Engineer: The target is a zinc-binding protein from Bacteroidia, possibly just one domain of it. The site is a mostly helical patch near its C-terminus, with adjoining strand and loop residues.

Target sequence: MEAKLSGCDKKSVKVVFACSGTADVGELSDLVARKLQKKMKVQMKCLASVGAGVPEMIDSIRGAKILVIDGCSKDCGKLILCKNEISDFTHLRLTELGYTKGATLADAHNVDAVYEVASALL

Starting binder, a 68-residue minibinder: SLAYRTEILQRSLAEANQVETLEEMAALRDKYIAEIEEDAAEEDKEPLIRMVRAIERIHTFGIEARNQ

The two are predicted to dock like this:
Amino acid sequence: MEAKLSGCDKKSVKVVFACSGTADVGELSDLVARKLQKKMKVQMKCLASVGAGVPEMIDSIRGAKILVIDGCSKDCGKLILCKNEISDFTHLRLTELGYTKGATLADAHNVDAVYEVASALL
Amino acid sequence: SLAYRTEILQRSLAEANQVETLEEMAALRDKYIAEIEEDAAEEDKEPLIRMVRAIERIHTFGIEARNQ
């Protein structure tokens, strides 16, 4: 119990990644991540740097509270983190929320709704 | 706790993906809000209720779009 409540400075750091592919759900994931950074104490970081295995990026997120937002079942963001041995993260897949790839507007209504779900996970 | 919030999310989505009507969605929302009010730690209540209402909005939009 007390270990769970012990402060860890890395756990106070909150990071969000979005797999910002060209699909509509990818655009939605990107806009949500940007809103999280604007409205909360959350840093949106570069998923490409993780994919490239940049050591200082990997070191900077190890132990942080991480949310990964993927648009569809390809789970590119999740796979990139796992490939680089980062497995301690929360994953949100937009098609699992009820959105359909190819039929999803990345408008303010949807951004606001996904933001509410995502913010509860951070 | 994050574990609790994630469990509520996963369970509510599994049910939400099976509802077909606005009446079913409203009942699901009310069920989860009631559970959260009774069981959740105080710091989790507002975030989880907002999350459940957001899930309702997402599915309501889809139901209405299919009915046009």

Analyst: The binder meets that patch with its first and third helices. All structures here, and all verdicts on binding, are computed rather than measured. Each design is compared with the parent, the best so far.

Engineer: In the binder's third helix, Pro47 rests on target Ala120. How does proline 47 to valine compare?

Analyst: It probably matches the parent, which stays. Valine covers the same alanine, so either compact side chain seems adequate.

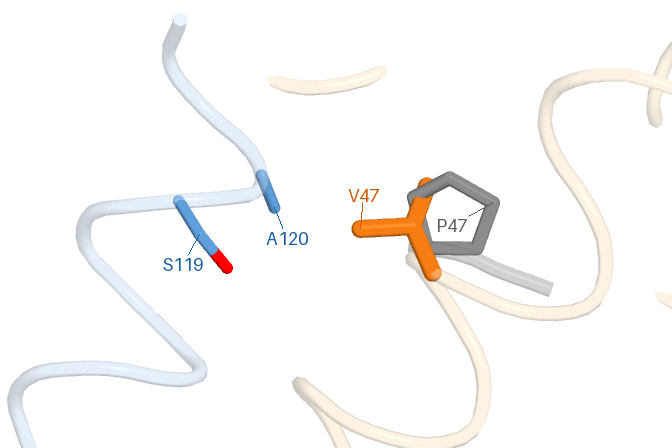
Proline 47 to valine beside Ser119 and Ala120, with the old side chain gray, the new orange and target residues blue. Here and below, any dashes link polar atoms that lie close in one sampled model; the text goes by what most predictions agree on, which may be fewer bonds.

Engineer: What follows from arginine 5 to valine, leucine 13 to histidine, methionine 51 to aspartate and alanine 54 to valine? On the target, the originals respectively hydrogen-bond to Ala120's backbone, touch Leu97, cover Val117 and Ala120, and meet Ala113 and Glu116.

Analyst: Predicted binding becomes far weaker, and no reliable pose emerges. Polar groups replace two greasy contacts, but no single edit can be blamed.

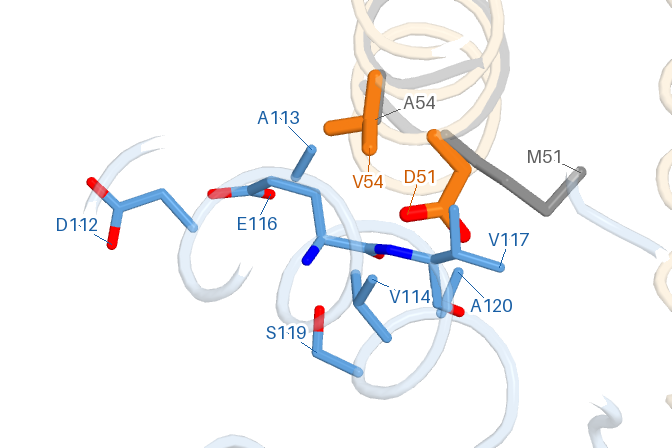
Alanine 54 to valine and methionine 51 to aspartate, overlaid on the earlier pose near target Ala113, Glu116, Val117 and Ala120.

Engineer: In the first helix, Leu2 lies against target Leu121. With leucine 2 to valine, does binding drop?

Analyst: Yes, it drops in the prediction. Valine only grazes target Lys65, Thr90 and Leu121, and is probably too short.

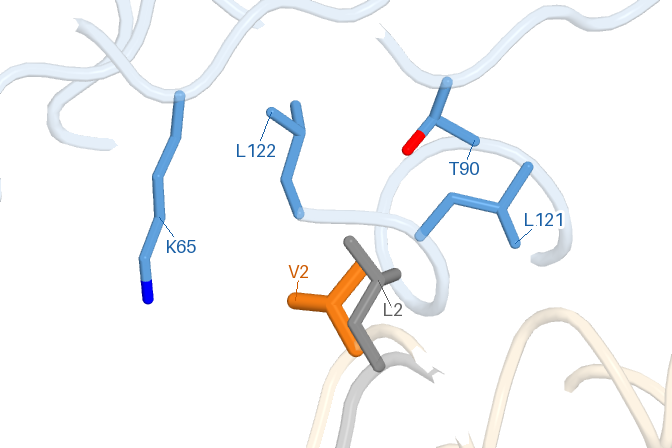
Leucine 2 to valine near target Lys65, Thr90 and Leu121.

Engineer: Assume leucine 9 to isoleucine, isoleucine 55 to tyrosine, isoleucine 58 to leucine and histidine 59 to aspartate. The originals respectively contact target Val117 and Leu121; brush Val117; sit against Leu97, Tyr99 and Ala113; and hydrogen-bond to Leu97's backbone. Is binding predicted to drop?

Analyst: Yes, steeply, with no dependable pose. Reshaping several nonpolar side chains may spoil the fit, though their effects are inseparable here.

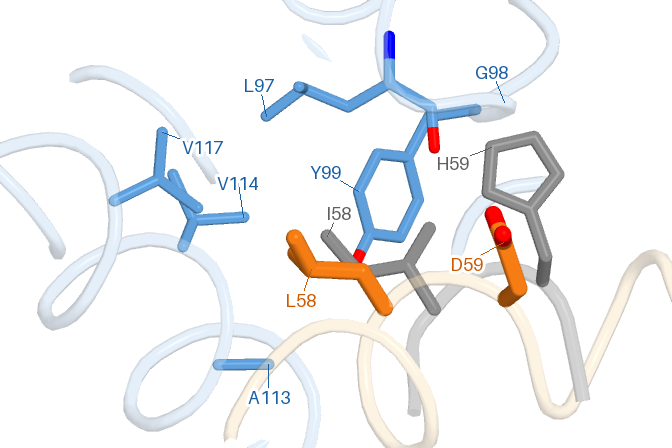
Isoleucine 58 to leucine and histidine 59 to aspartate near target Leu97, Tyr99 and Ala113.

Engineer: Binder Met51 covers target Val117 and Ala120. Does methionine 51 to phenylalanine favor binding or disfavor it?

Analyst: The prediction strongly disfavors it and leaves the pose uncertain. A rigid ring probably cannot fit where flexible methionine does.

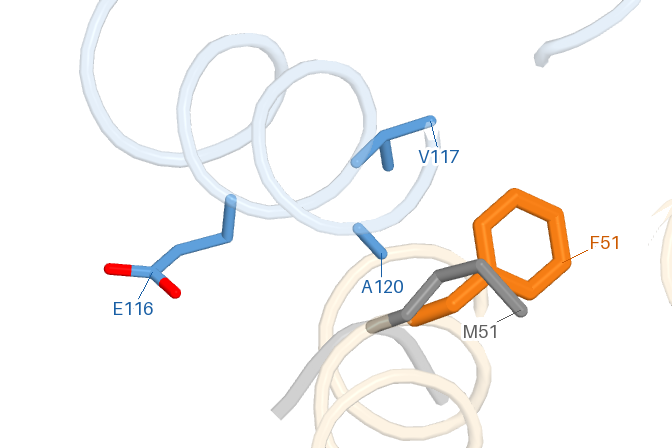
Methionine 51 to phenylalanine near target Val117 and Ala120.

Engineer: Binder Ile55 only brushes target Val117. How does isoleucine 55 to asparagine fare?

Analyst: It probably underperforms the parent by a wide margin. Asparagine skims target Leu97 and Val117. The contacts hardly explain the loss; perhaps isoleucine supports the surrounding nonpolar packing.

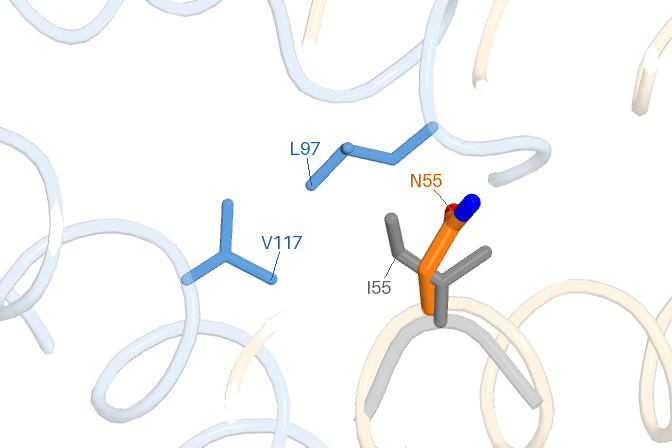
Isoleucine 55 to asparagine near target Leu97 and Val117.

Engineer: What does leucine 2 to phenylalanine do to binding, given that leucine's contact with target Leu121?

Analyst: Predicted binding is about unchanged, so the parent stays. The ring reaches target Lys65, Leu121 and Leu122, but binder Leu9 loses target Val117, perhaps offsetting the gain.

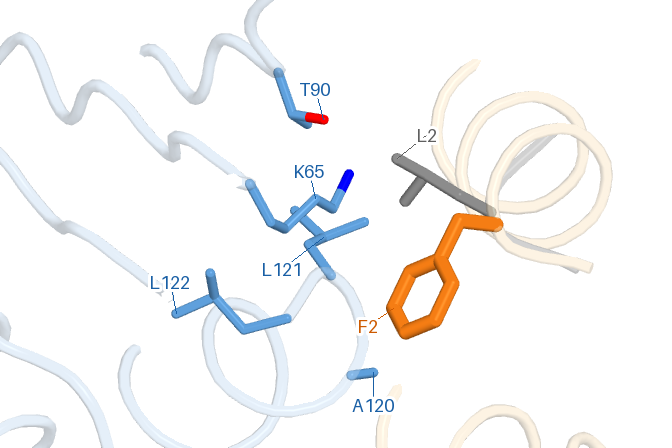
Leucine 2 to phenylalanine near target Lys65, Leu121 and Leu122.

Engineer: Phe61, in the binder's third helix, has no lasting target contact. With phenylalanine 61 to glutamine, does binding drop?

Analyst: No, predicted binding climbs, and this becomes the parent. Glutamine hydrogen-bonds to target Asn110, so an amide likely suits this polar edge better than a ring.

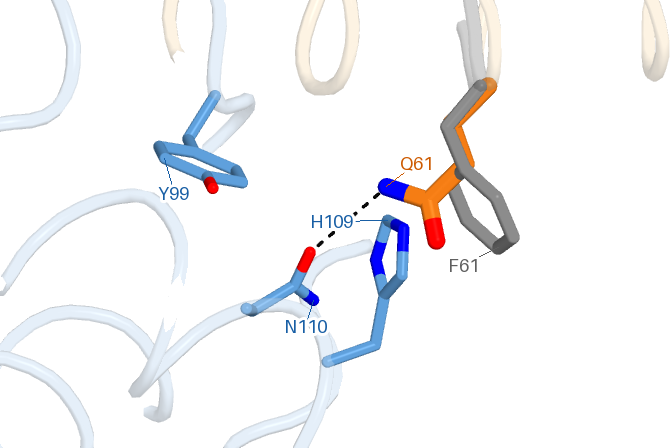
Phenylalanine 61 to glutamine near target His109 and Asn110.

Engineer: Assume proline 47 to glutamine, where proline rests on target Ala120. Is binding predicted to drop?

Analyst: Yes, it is, although glutamine keeps that contact and hydrogen-bonds to target Ser119's backbone. The contacts don't explain it; an exposed hydrogen bond may not repay restraining a flexible side chain.

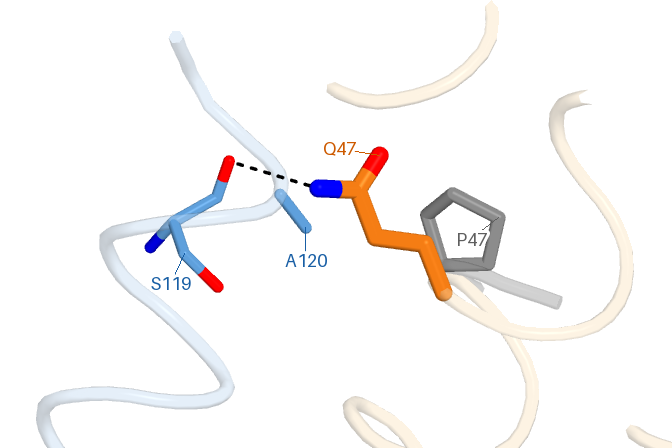
Proline 47 to glutamine near target Ser119 and Ala120.

Engineer: Binder Ala54 sits against target Ala113 and Glu116. Does alanine 54 to tryptophan favor binding?

Analyst: It is heavily disfavored in the prediction. Tryptophan touches the same pair and the first helix gains contacts, but binder Leu9, Pro47 and Gln61 lose target Val117, Ala120 and Asn110 respectively. The bulk probably shifts the whole binder.

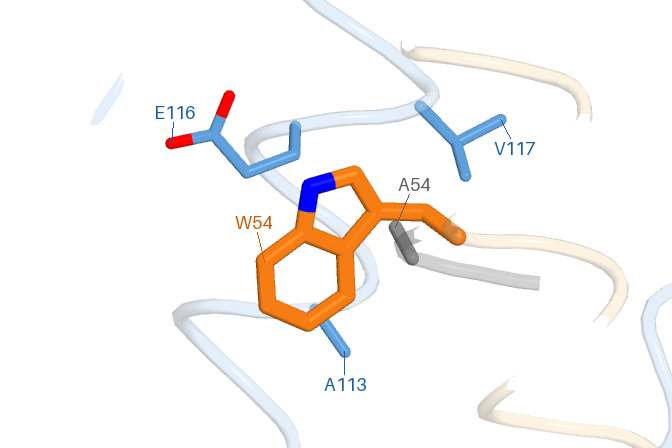
Alanine 54 to tryptophan near target Ala113 and Glu116.

Engineer: How does methionine 51 to aspartate compare on its own, replacing the contact with target Val117 and Ala120?

Analyst: It probably falls far below the parent, and no convincing pose forms. Burying a charge on nonpolar surface is likely costly. With phenylalanine's result, this suggests both shape and greasiness matter.

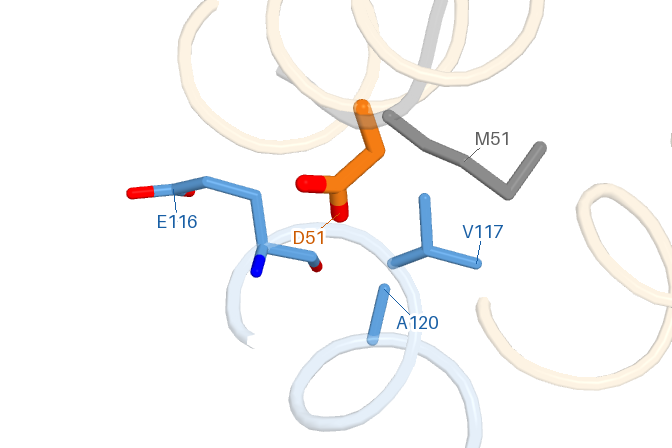
Methionine 51 to aspartate near target Glu116, Val117 and Ala120.

Engineer: In the first helix, Leu13 touches target Leu97. What follows from leucine 13 to phenylalanine?

Analyst: Modelled binding becomes much weaker. The ring touches target Glu96 as well as Leu97, so lost contact isn't the explanation; it may simply fit poorly.

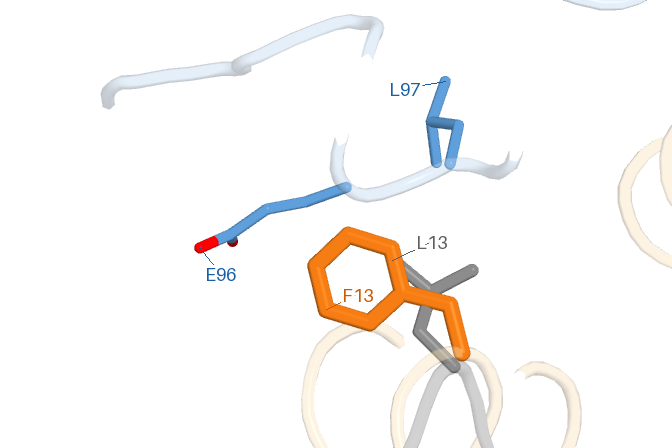
Leucine 13 to phenylalanine near target Glu96 and Leu97.

Engineer: Binder Ile58 nestles among target Leu97, Gly98, Tyr99 and Ala113. With isoleucine 58 to leucine alone, does binding drop?

Analyst: Yes, predicted binding drops sharply. Leucine keeps only Tyr99 and Ala113, and binder His59 and Gln61 lose their hydrogen bonds. The two side chains are isomers, so the branch position likely matters.

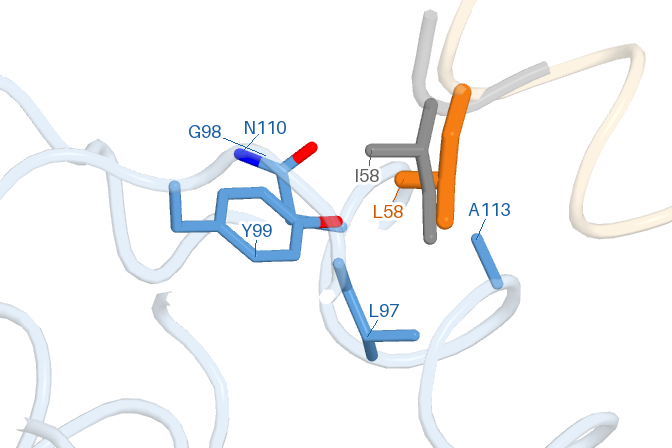
Isoleucine 58 to leucine near target Leu97, Gly98, Tyr99 and Ala113.

Engineer: Assume leucine 9 to phenylalanine, where leucine contacts target Val117 and Leu121. Is binding predicted to drop?

Analyst: No, it's predicted to rise, and the edit joins Gln61 in the parent. The ring keeps both contacts and adds target Leu92, probably filling spare nonpolar space. Binder Arg5 and Asn17 also gain hydrogen bonds to the backbones of target Leu122 and Glu96.

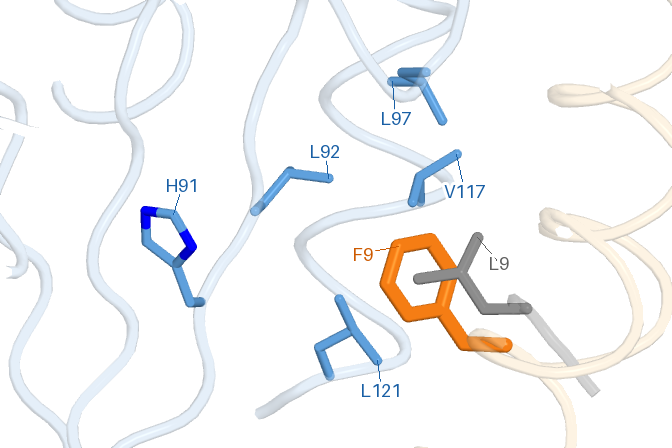
Leucine 9 to phenylalanine near target Leu92, Val117 and Leu121.

Engineer: Do leucine 2 to isoleucine, proline 47 to lysine, isoleucine 58 to lysine and glutamine 61 to methionine together favor binding? The originals now respectively touch target Leu121 and Leu122; graze Ala120; contact Leu97, Gly98, Tyr99 and Ala113; and hydrogen-bond to Asn110.

Analyst: The prediction disfavors them. Binder Ile2 and Lys47 make contact, but Lys58 gives up target Leu97 and Ala113, and Met61 loses the hydrogen bond. Either loss could contribute.

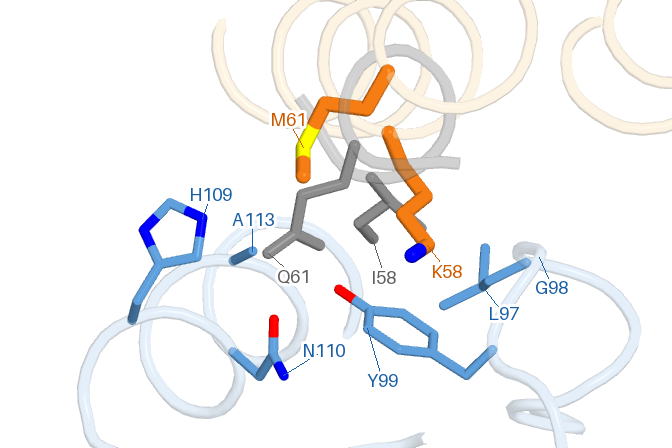
Isoleucine 58 to lysine and glutamine 61 to methionine near target Leu97, Tyr99, Asn110 and Ala113.

Engineer: Binder Phe9 covers target Leu92, Val117 and Leu121. How does phenylalanine 9 to tyrosine compare?

Analyst: It probably matches the parent, which keeps phenylalanine. Tyrosine covers the same three, suggesting that the ring matters and the hydroxyl adds little.

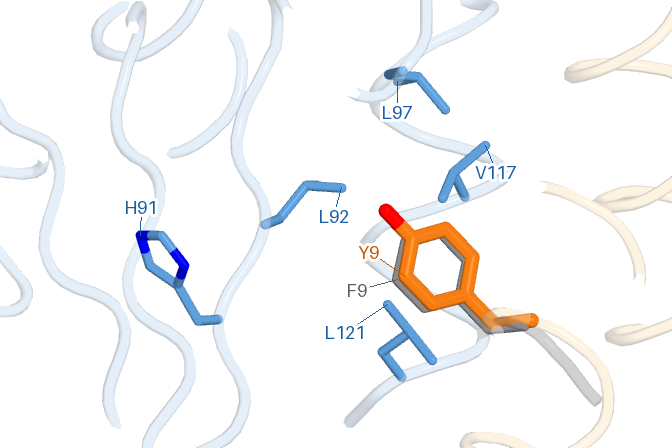
Phenylalanine 9 to tyrosine near target Leu92, Val117 and Leu121.

Engineer: What follows from arginine 5 to tyrosine, proline 47 to leucine, alanine 54 to glycine and isoleucine 58 to threonine? The originals respectively hydrogen-bond to the backbones of target Ala120 and Leu122; skim Ala120; touch Ala113; and contact Leu97, Gly98, Tyr99 and Ala113.

Analyst: Computed binding becomes far weaker, without a trustworthy pose. Lost hydrogen bonds, reduced packing and glycine loosening the helix are all possible causes.

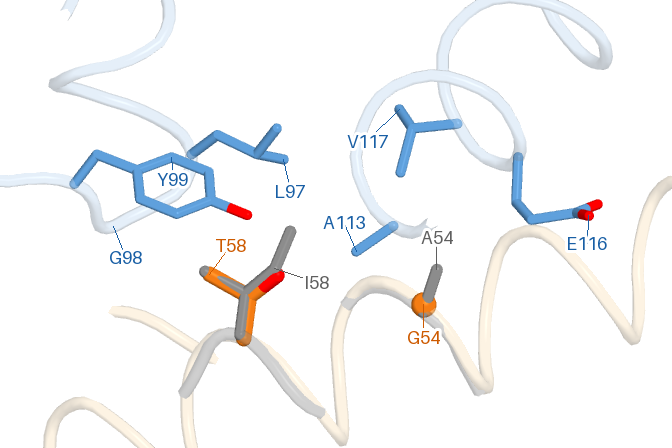
Isoleucine 58 to threonine and alanine 54 to glycine, overlaid on the earlier pose near target Leu97, Tyr99 and Ala113.

Engineer: Gly62, in the binder's third helix, makes no consistent target contact. With glycine 62 to leucine, does binding drop?

Analyst: No, it holds steady in the prediction, and the parent stays. Leucine meets target Gly98 while binder Ile58 loses it, possibly an even trade.

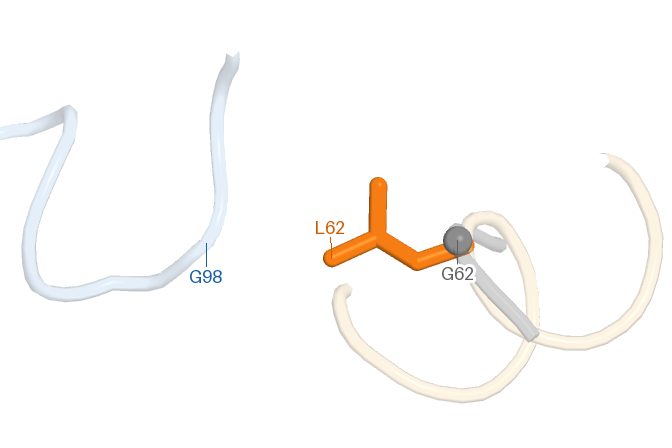
Glycine 62 to leucine beside target Gly98.

Engineer: Assume asparagine 17 to glutamine, histidine 59 to glutamine, threonine 60 to asparagine and glycine 62 to leucine. The first two originals hydrogen-bond to the backbones of target Glu96 and Leu97 respectively; the others have no stable contact. Is binding predicted to drop?

Analyst: No, it's predicted to rise, and all four are kept. Binder Gln17 retains its hydrogen bond, Leu62 meets target Gly98, and Gln59 and Asn60 make no lasting contact. Binder Phe9 also gains target Leu97, but it did so with Leu62 alone, which was neutral. The contacts don't reveal which edits help.

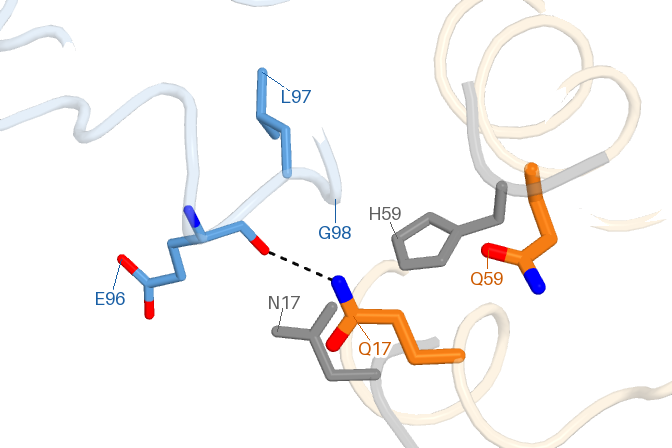
Asparagine 17 to glutamine and histidine 59 to glutamine near target Glu96, Leu97 and Gly98.

Engineer: Which design is best overall?

Analyst: That one, carrying Phe9, Gln17, Gln59, Asn60, Gln61 and Leu62. It is predicted to bind far better than the start, with a confidently modelled interface.

Final binder: SLAYRTEIFQRSLAEAQQVETLEEMAALRDKYIAEIEEDAAEEDKEPLIRMVRAIERIQNQLIEARNQ

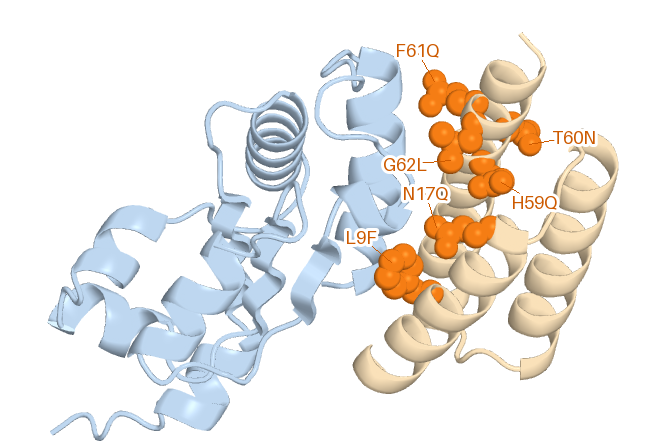
The final complex, target pale blue and binder pale orange, with side chains that differ from the start as orange spheres.

Engineer: So what does this target want from a binder?

Analyst: The predictions favor closely fitted nonpolar side chains over target Leu92, Leu97, Ala113, Val117, Ala120 and Leu121. On the binder, that means an aromatic ring at 9, leucine or phenylalanine at 2, leucine at 13, methionine at 51, small alanine at 54, isoleucine at 55 and 58, and something compact at 47.

Around the rim, they favor binder Gln61, which finally hydrogen-bonds to target His109 and Asn110. The best model also has binder Arg50 salt-bridged to target Glu116, and binder Arg5 and Gln17 bonded to the target's backbone, though none of these three was tested alone.

They disfavor large rings at 13, 51 and 54, charge at 51, a polar amide at 47 or 55, shortening at 2, and even leucine at 58.